# Reshaping a nanobody against a PqqD family protein

An aspartate in a loop stands out at this site on a PqqD family protein from an unclassified Sphingomonas: it meets the starting nanobody with both its charge and its backbone. The structures here, and every gain, loss or tie, come from computation rather than measurement.

Target sequence: MDIAPDAIIVRTSEALATEVDGEVVLIRIEDGVYFGLDQIGTEIWRRLAAPKQVSVLFEELREHFEGDSGRIEQETLAFLAELAENRLVLPA

Starting nanobody: QVQLQESGGGLVQAGGSLRLSCAVSGSLSSFYNVGWYRQAPGKQREFVASIYDGGSTKYRDSVKGRFTISRDNAKNTVYLQMNSLKPEDTAVYYCNAIEKVAGIYTVDAHYWGQGTQVTVSS

Predicted starting complex, target first:
Amino acid sequence: MDIAPDAIIVRTSEALATEVDGEVVLIRIEDGVYFGLDQIGTEIWRRLAAPKQVSVLFEELREHFEGDSGRIEQETLAFLAELAENRLVLPA
Amino acid sequence: QVQLQESGGGLVQAGGSLRLSCAVSGSLSSFYNVGWYRQAPGKQREFVASIYDGGSTKYRDSVKGRFTISRDNAKNTVYLQMNSLKPEDTAVYYCNAIEKVAGIYTVDAHYWGQGTQVTVSS
């Protein structure tokens, strides 16, 4: 799935979120499957607490993380695509 | 398919040392964590140590200071150095891993090796 930089991403209302040892755990309501997010995924998830344009998310992450901006964007898009594949986020 | 291959078990006298190895199929970066559990006869399988993709480690309290978990990313292998071994460390030791995709993993989706026997004689 290709996610455009101007897309707006929102969390699903069909999952519950909690934190264990500083990392997010999501419970998909429809089947009770538990998903864990690593440290970087946890940070991205926290920034999706309200609808977020992907380009704005990139800017926030570039300010937060050290590293190559192209790699940050590529990894963020892969994470968002995987969340969408699991029906944990939606386009707005 | 994820495969985990343990080696390095054996018989050792109390106070001795062993190093266990777990070779994983593919890249270590594909795993949220890789680690070790153990099971003694008649007991439940218990956590021993784990190393996470970022390099952080966790240990069971009873092995802290005696066991060290480490990895070699070039060889896709995780090691458990076990020093000052005690008879109560006798168990089958299992390599364990949780796979991740793009920073997301399914909780409790453990992969297990076949196990390697560690026997510590008094």

Numbering runs sequentially along each chain, with no antibody scheme. The nanobody's CDR3 loop follows a target strand, with Gly103, Tyr105 and Val107 forming backbone hydrogen bonds to the target's Asp38 (that aspartate), Gly36 and Tyr34, respectively. Each round makes swaps in the nanobody and compares the variant with the best design so far, the incumbent.

## Round 1: G54S and G103H

Gly54 in CDR2 has no lasting target contact, and Gly103 offers the target's Asp38 only its backbone. What happens when both gain side chains?

Result: The variant outperforms the start in silico and becomes the incumbent. His103 keeps the backbone bond, adds hydrogen bonds to the target's Asp38 and Glu75, and rests against Asp38, Ile40 and Phe79. Ser54 makes no lasting contact, so the likelier contributor is histidine, whose polar ring suits this mix of acidic and hydrophobic neighbors. The nanobody's Asp53 now lies near the like-charged Asp38.

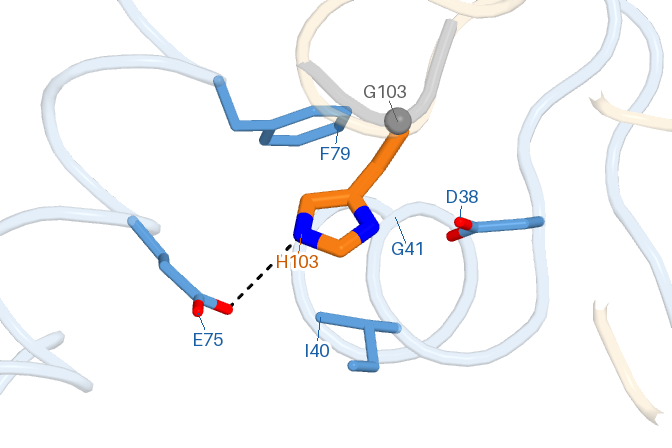
G103H beside target Asp38, Ile40, Glu75 and Phe79, with the old residue gray, the new orange and the target's blue. Only one of the repeated predictions is pictured each time, with dashes for its possible hydrogen bonds; the text follows the consensus of the predictions, so the two can differ.

## Round 2: A102V and Y105V

In CDR3, Ala102 touches the target's helical Ala78, while Tyr105 covers its Gly36 and Leu37. Can valine serve in both places?

Result: Predicted binding is far weaker, and no reliable pose emerges. Valine probably cannot cover the strand as a broad ring does, though either swap could be responsible.

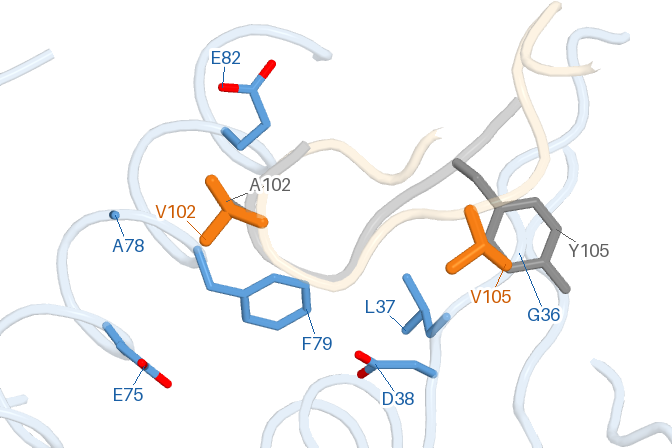
Y105V and A102V near target Gly36, Leu37 and Ala78.

## Round 3: A102G and V107I

Ala102 contacts the target's Ala78, and Val107 in CDR3 lies against its Tyr34 and Phe35. What follows from shrinking one and enlarging the other?

Result: The variant underperforms in silico. Ile107 additionally reaches the target's Val25 and Gly36, but Gly102 leaves Ala78 and only grazes Asp38. His103 loses its bond to the target's Glu75, and Ile104 its contact with Phe79, suggesting a looser fit against the helix.

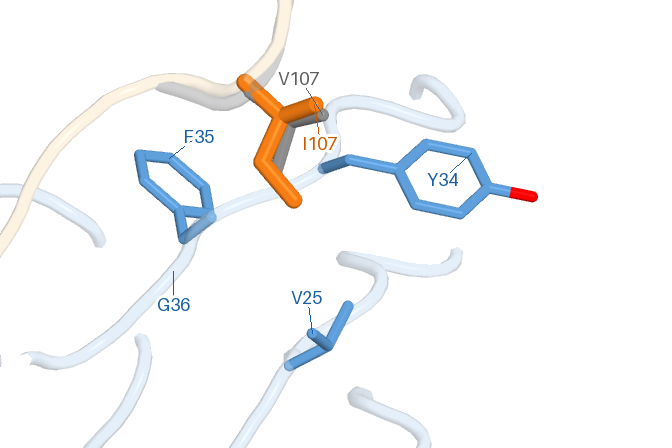
V107I with target Val25, Tyr34, Phe35 and Gly36.

## Round 4: H103T and Y105N

His103 links the target's Asp38 and Glu75, and Tyr105 covers its Gly36 and Leu37. How do small polar residues compare?

Result: They underperform badly in silico, leaving the placement uncertain. Both can form hydrogen bonds, but probably lack the rings' reach and surface.

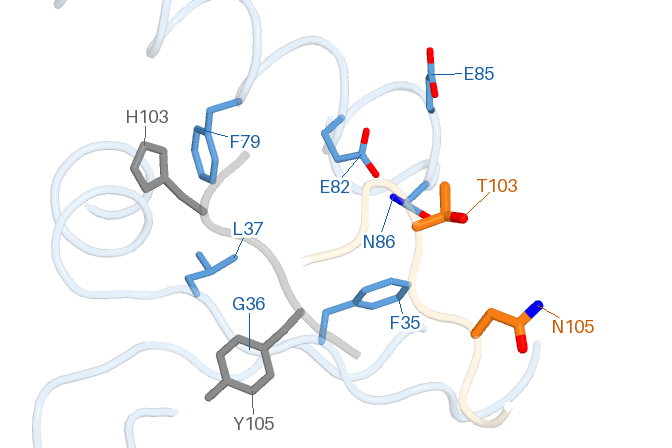
H103T and Y105N overlaid on the incumbent's pose, near target Gly36, Leu37 and Phe79.

## Round 5: Y32F and I104T

Tyr32 in CDR1 hydrogen-bonds to the target's Glu23 and touches Asp38. Ile104 in CDR3 nestles among the target's Phe35, Leu37, Phe79, Glu82 and Leu83. What if the first loses a hydroxyl and the second gains one?

Result: Predicted binding is much weaker, with no dependable pose. Phenylalanine cannot make the hydrogen bond, and threonine brings polarity to a mostly hydrophobic pocket. Either could be costly.

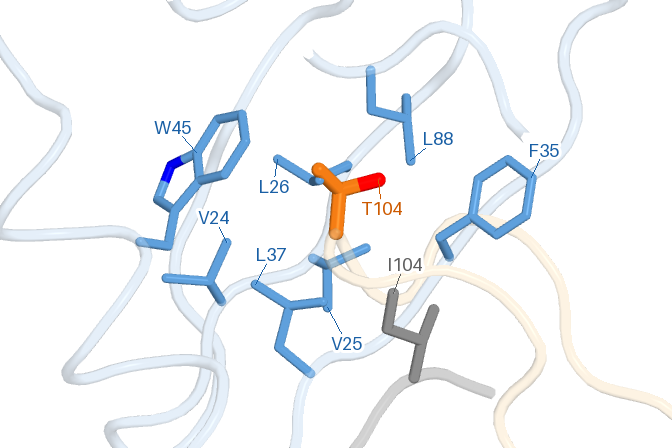
I104T overlaid on the incumbent's pose, near target Phe35 and Leu37.

## Round 6: A102F and Y105Q

Ala102 sits against the target's Ala78, and Tyr105 against its Gly36 and Leu37. What does adding a ring at one position and removing it from the other do?

Result: The variant heavily underperforms in silico and cannot be placed reliably. Phenylalanine may crowd the helix, and glutamine may cover the strand poorly.

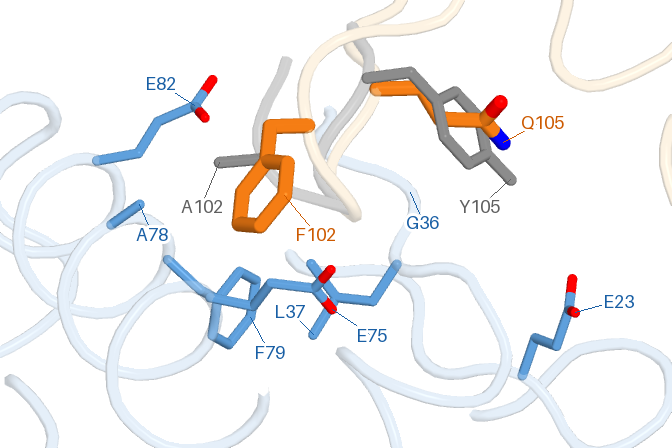
Y105Q and A102F near target Gly36, Leu37 and Ala78.

## Round 7: S29F and K58N

Ser29 in CDR1 has no lasting target contact, while Lys58 in CDR2 forms a salt bridge with the target's Asp21. How much do these outlying positions matter?

Result: Predicted binding is weaker. Neither new residue engages the target, so the lost salt bridge is the simplest explanation.

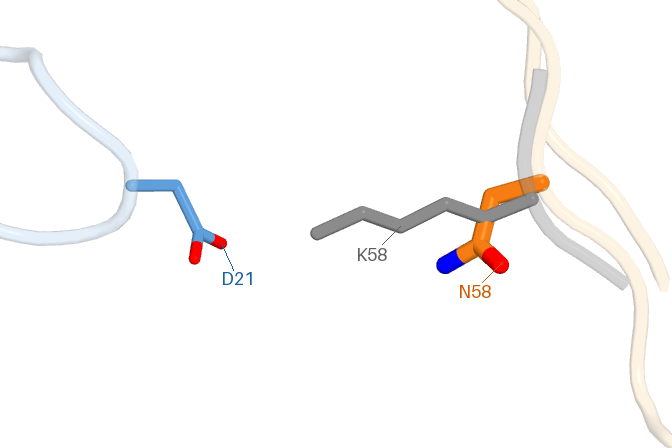
K58N with target Asp21.

## Round 8: I104V and T106Y

Ile104 occupies the hydrophobic pocket, while Thr106 in CDR3 only brushes the target's Val33, Tyr34 and Phe35. What comes of shifting bulk between them?

Result: The two designs are about level in silico, and the incumbent stays. Val104 keeps the pocket contacts except the target's Leu83. Tyr106 lies against the target's Val33 and Phe35 and hydrogen-bonds to Asn86. A loss and a gain may cancel, or both may be small.

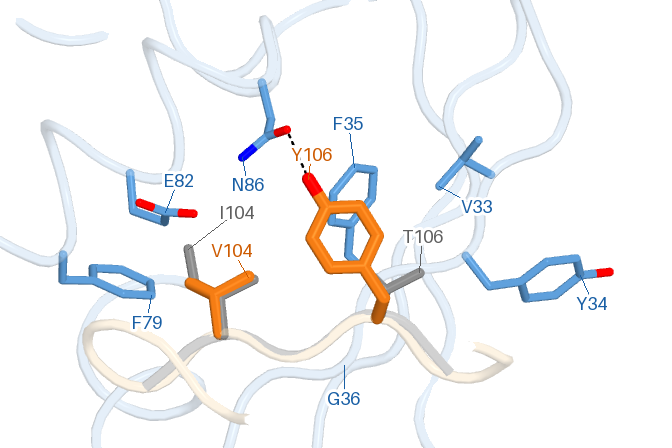
I104V and T106Y with target Val33, Phe35, Phe79 and Asn86.

## Round 9: Y105S and T106W

Tyr105 covers the target's Gly36 and Leu37, and Thr106 skims its Val33 to Phe35. Can the aromatic ring move one place along?

Result: Predicted binding is far weaker, with no trustworthy pose. Neighboring side chains in a strand point opposite ways, so Trp106 is unlikely to replace Tyr105.

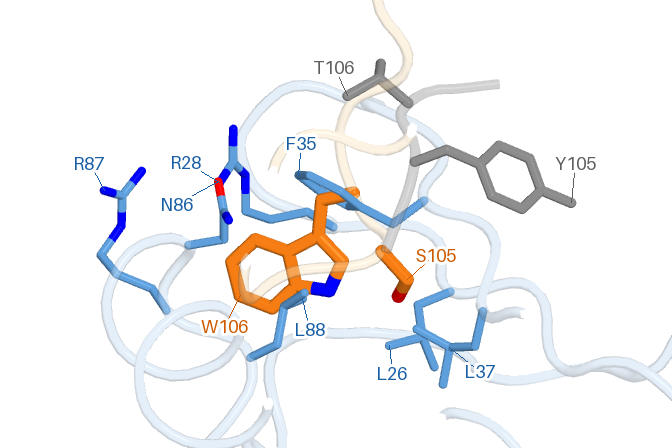
T106W and Y105S overlaid on the incumbent's pose, near target Phe35, Leu37 and Asn86.

## Round 10: Y32L and Y105R

Tyr32 bonds to the target's Glu23, and Tyr105 lies across its Gly36 and Leu37. How do leucine and arginine fare on this acidic surface?

Result: They underperform by a wide margin in silico, and the pose is unresolved. Leucine cannot bond to Glu23, and arginine's charge apparently does not make up for the missing tyrosines.

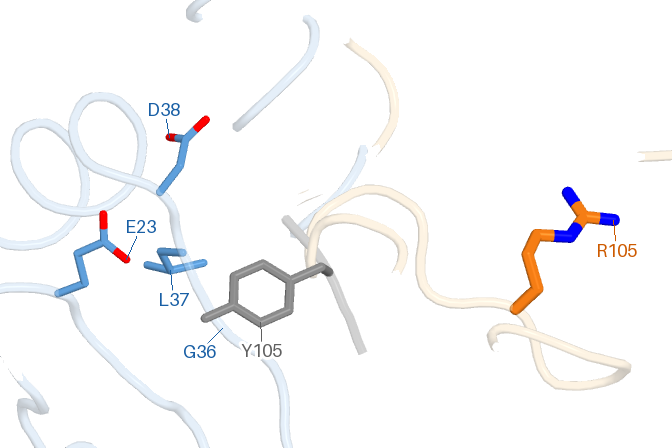
Y105R overlaid on the incumbent's pose, near target Glu23, Gly36, Leu37 and Asp38.

## Round 11: Y32G and A102M

Tyr32 contacts the target's Glu23 and Asp38, and Ala102 its Ala78. What happens when one side chain vanishes and the other lengthens?

Result: Predicted binding is much weaker. Met102 reaches the target's Ala78 and Glu82, but Gly32 makes no lasting contact and His103 loses its bond to Glu75. Losing tyrosine plausibly outweighs the added contact, though methionine may also disturb the loop.

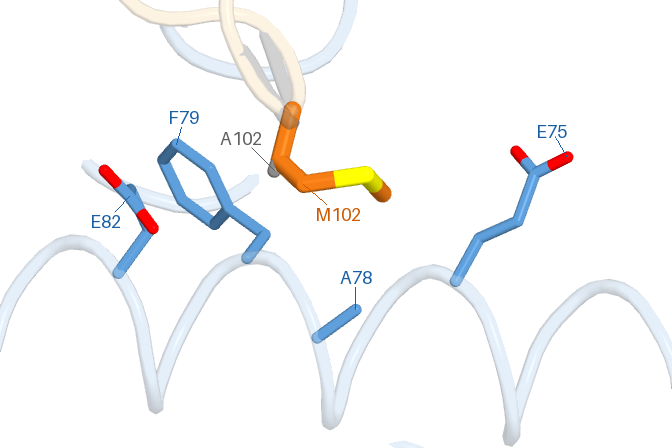
A102M with target Glu75, Ala78, Phe79 and Glu82.

## Round 12: I104K and Y105M

Ile104 fills the pocket by the target's Phe35 and Phe79, and Tyr105 covers its Gly36 and Leu37. Do long, flexible side chains suit these spots?

Result: The variant severely underperforms in silico, without a credible pose. Burying lysine's charge is probably expensive, and methionine lacks tyrosine's flat face.

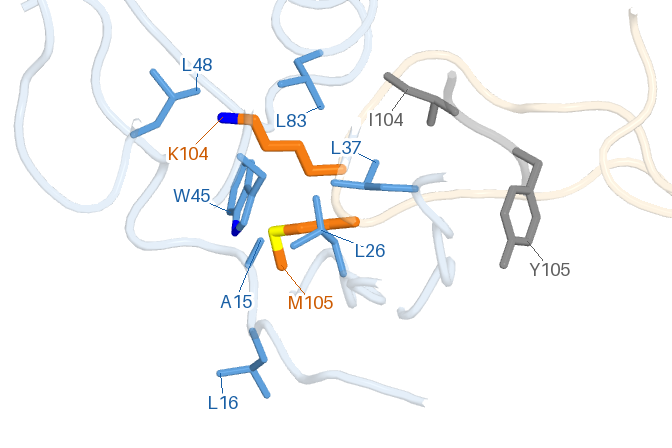
Y105M and I104K overlaid on the incumbent's pose, near target Leu37 and Leu83.

## Round 13: D53S and T106R

Asp53 in CDR2 sits close to the target's Asp38, and Thr106 lightly touches its Val33 to Phe35. What does a more positive nanobody do?

Result: Predicted binding is stronger, and this variant becomes the incumbent. Ser53 just grazes Asp38, while Arg106 lies against Val33 and Phe35 without forming a salt bridge. Relief of charge repulsion and fuller contact with the strand may both contribute.

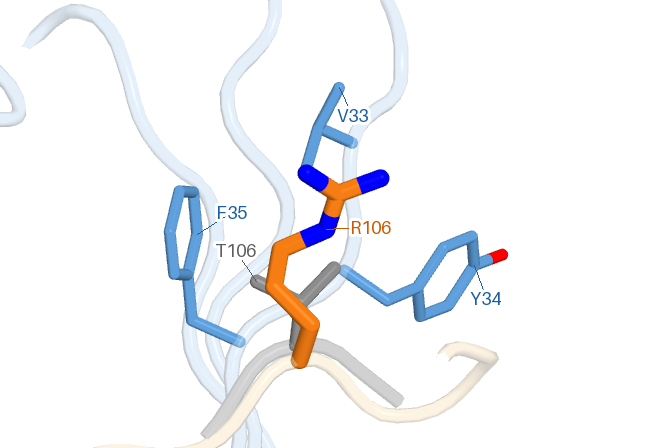
T106R with target Val33, Tyr34 and Phe35.

## Round 14: Y32L and R106F

Tyr32 engages the target's Glu23 and Asp38, and Arg106 its Val33 and Phe35. How do hydrophobic replacements compare?

Result: They underperform sharply in silico. Phe106 touches the same residues as arginine, whereas Leu32 has no lasting contact. That points toward Tyr32, although losing arginine's charge may also count.

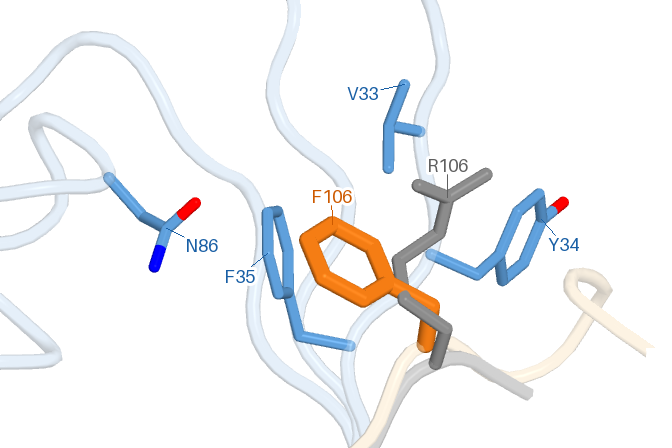
R106F with target Val33, Tyr34, Phe35 and Asn86.

## Round 15: Y105W and V107N

Tyr105 covers the target's Gly36 and Leu37, and Val107 its Tyr34 and Phe35. What do a larger ring and a polar amide bring?

Result: Predicted binding is far weaker. Both backbone bonds survive, and Asn107 adds a hydrogen bond to the backbone of Tyr34, but Trp105 loses Leu37 and Asn107 loses Phe35. Tyr32 and Lys58 let go of their partners, and Arg106 nears the target's like-charged Arg28. The nanobody seems to shift while remaining paired with the strand.

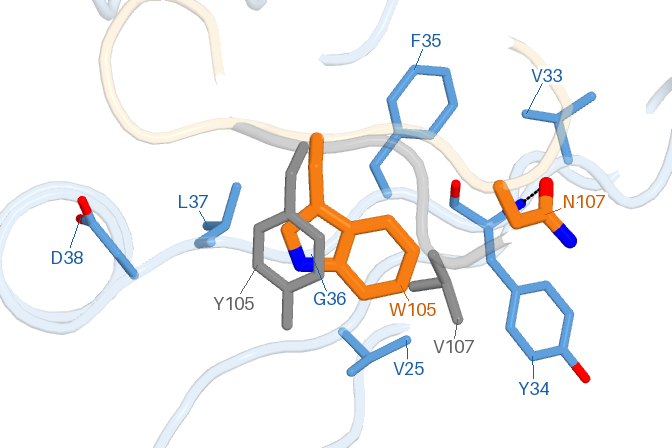
Y105W and V107N along target Val33 to Asp38.

## Round 16: K58Y and V107Y

Lys58 pairs with the target's Asp21, and Val107 rests on its Tyr34 and Phe35. Can tyrosines take over these roles?

Result: The variant underperforms greatly in silico. Tyr58 forfeits the salt bridge. Tyr107 keeps Tyr34 and reaches the target's Val25 and Gly36, but loses Phe35. Tyr32 again detaches and Arg106 approaches the target's Arg28, so the extra bulk may displace the nanobody.

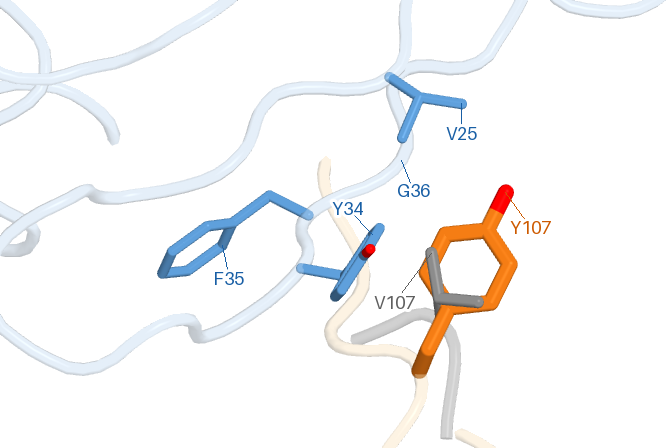
V107Y with target Val25, Tyr34, Phe35 and Gly36.

## Round 17: H103S and Y105L

His103 bonds to the target's Asp38 and Glu75, and Tyr105 covers its Gly36 and Leu37. Is it enough to keep one polar and the other hydrophobic?

Result: Predicted binding is much weaker, and no clear pose is found. Serine is probably too short to link both acids, and leucine may be a poor match for the flat surface at Gly36.

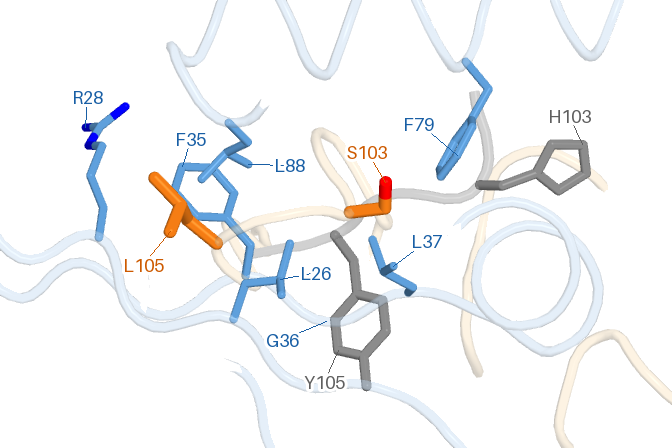
Y105L and H103S overlaid on the incumbent's pose, near target Gly36, Leu37 and Phe79.

## Round 18: A102M and Y105V

Ala102 touches the target's Ala78, and Tyr105 its Gly36 and Leu37. How do methionine and valine do together?

Result: The pair underperforms drastically in silico, with no settled pose. A variant with Met102 kept a pose in round 11, while Val105 has yielded none, which casts more suspicion on losing Tyr105.

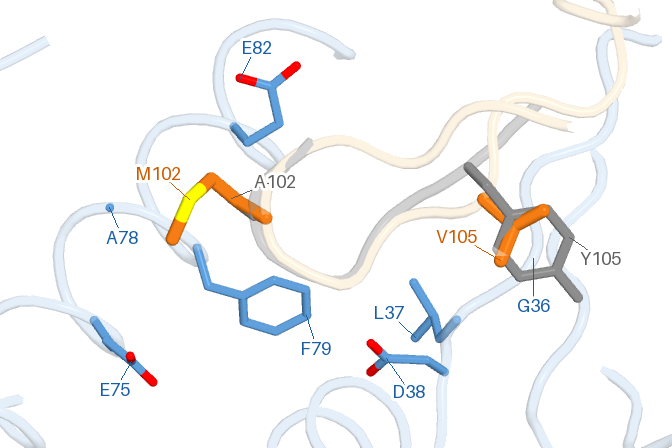
Y105V and A102M near target Gly36, Leu37 and Ala78.

## The best design

The incumbent from round 13 is best overall, carrying D53S, G54S, G103H and T106R. It far outperforms the start in silico, with moderate confidence in the modelled interface.

Final nanobody: QVQLQESGGGLVQAGGSLRLSCAVSGSLSSFYNVGWYRQAPGKQREFVASIYSSGSTKYRDSVKGRFTISRDNAKNTVYLQMNSLKPEDTAVYYCNAIEKVAHIYRVDAHYWGQGTQVTVSS

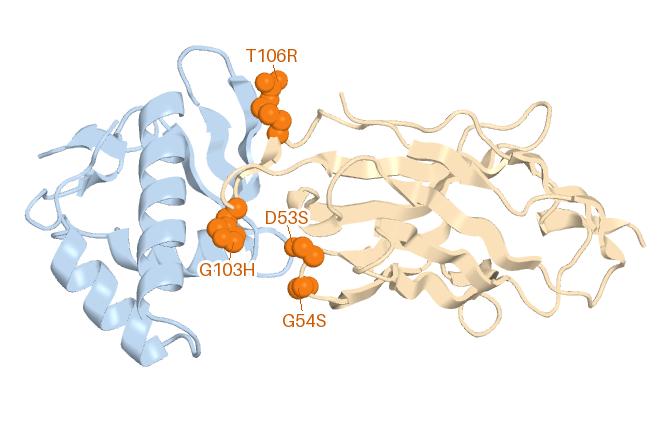
The final complex, with the target pale blue, the nanobody pale orange and side chains that differ from the start as orange spheres.

## What this target wants

Swaps always came in pairs, so single-position preferences are inferences. The predictions favor a CDR3 whose backbone pairs with the target's Tyr34, Gly36 and Asp38. Along it, they favor histidine at 103 between the target's Asp38 and Glu75, a branched hydrophobic residue at 104 in the Phe35 and Phe79 pocket, and tyrosine at 105 over Gly36 and Leu37. Alanine at 102 and valine at 107 are the preferred flanking residues. Position 106 looks more permissive, with arginine in the best design.

Around this core, the predictions favor keeping the nanobody's Tyr32, Lys58 and Lys100 opposite the target's Glu23, Asp21 and Asp38, respectively, although Lys100 was never varied. They disfavor an acid at 53, a polar or charged residue at 104 and, most consistently, replacing Tyr32 or Tyr105: every variant that does so has far weaker predicted binding.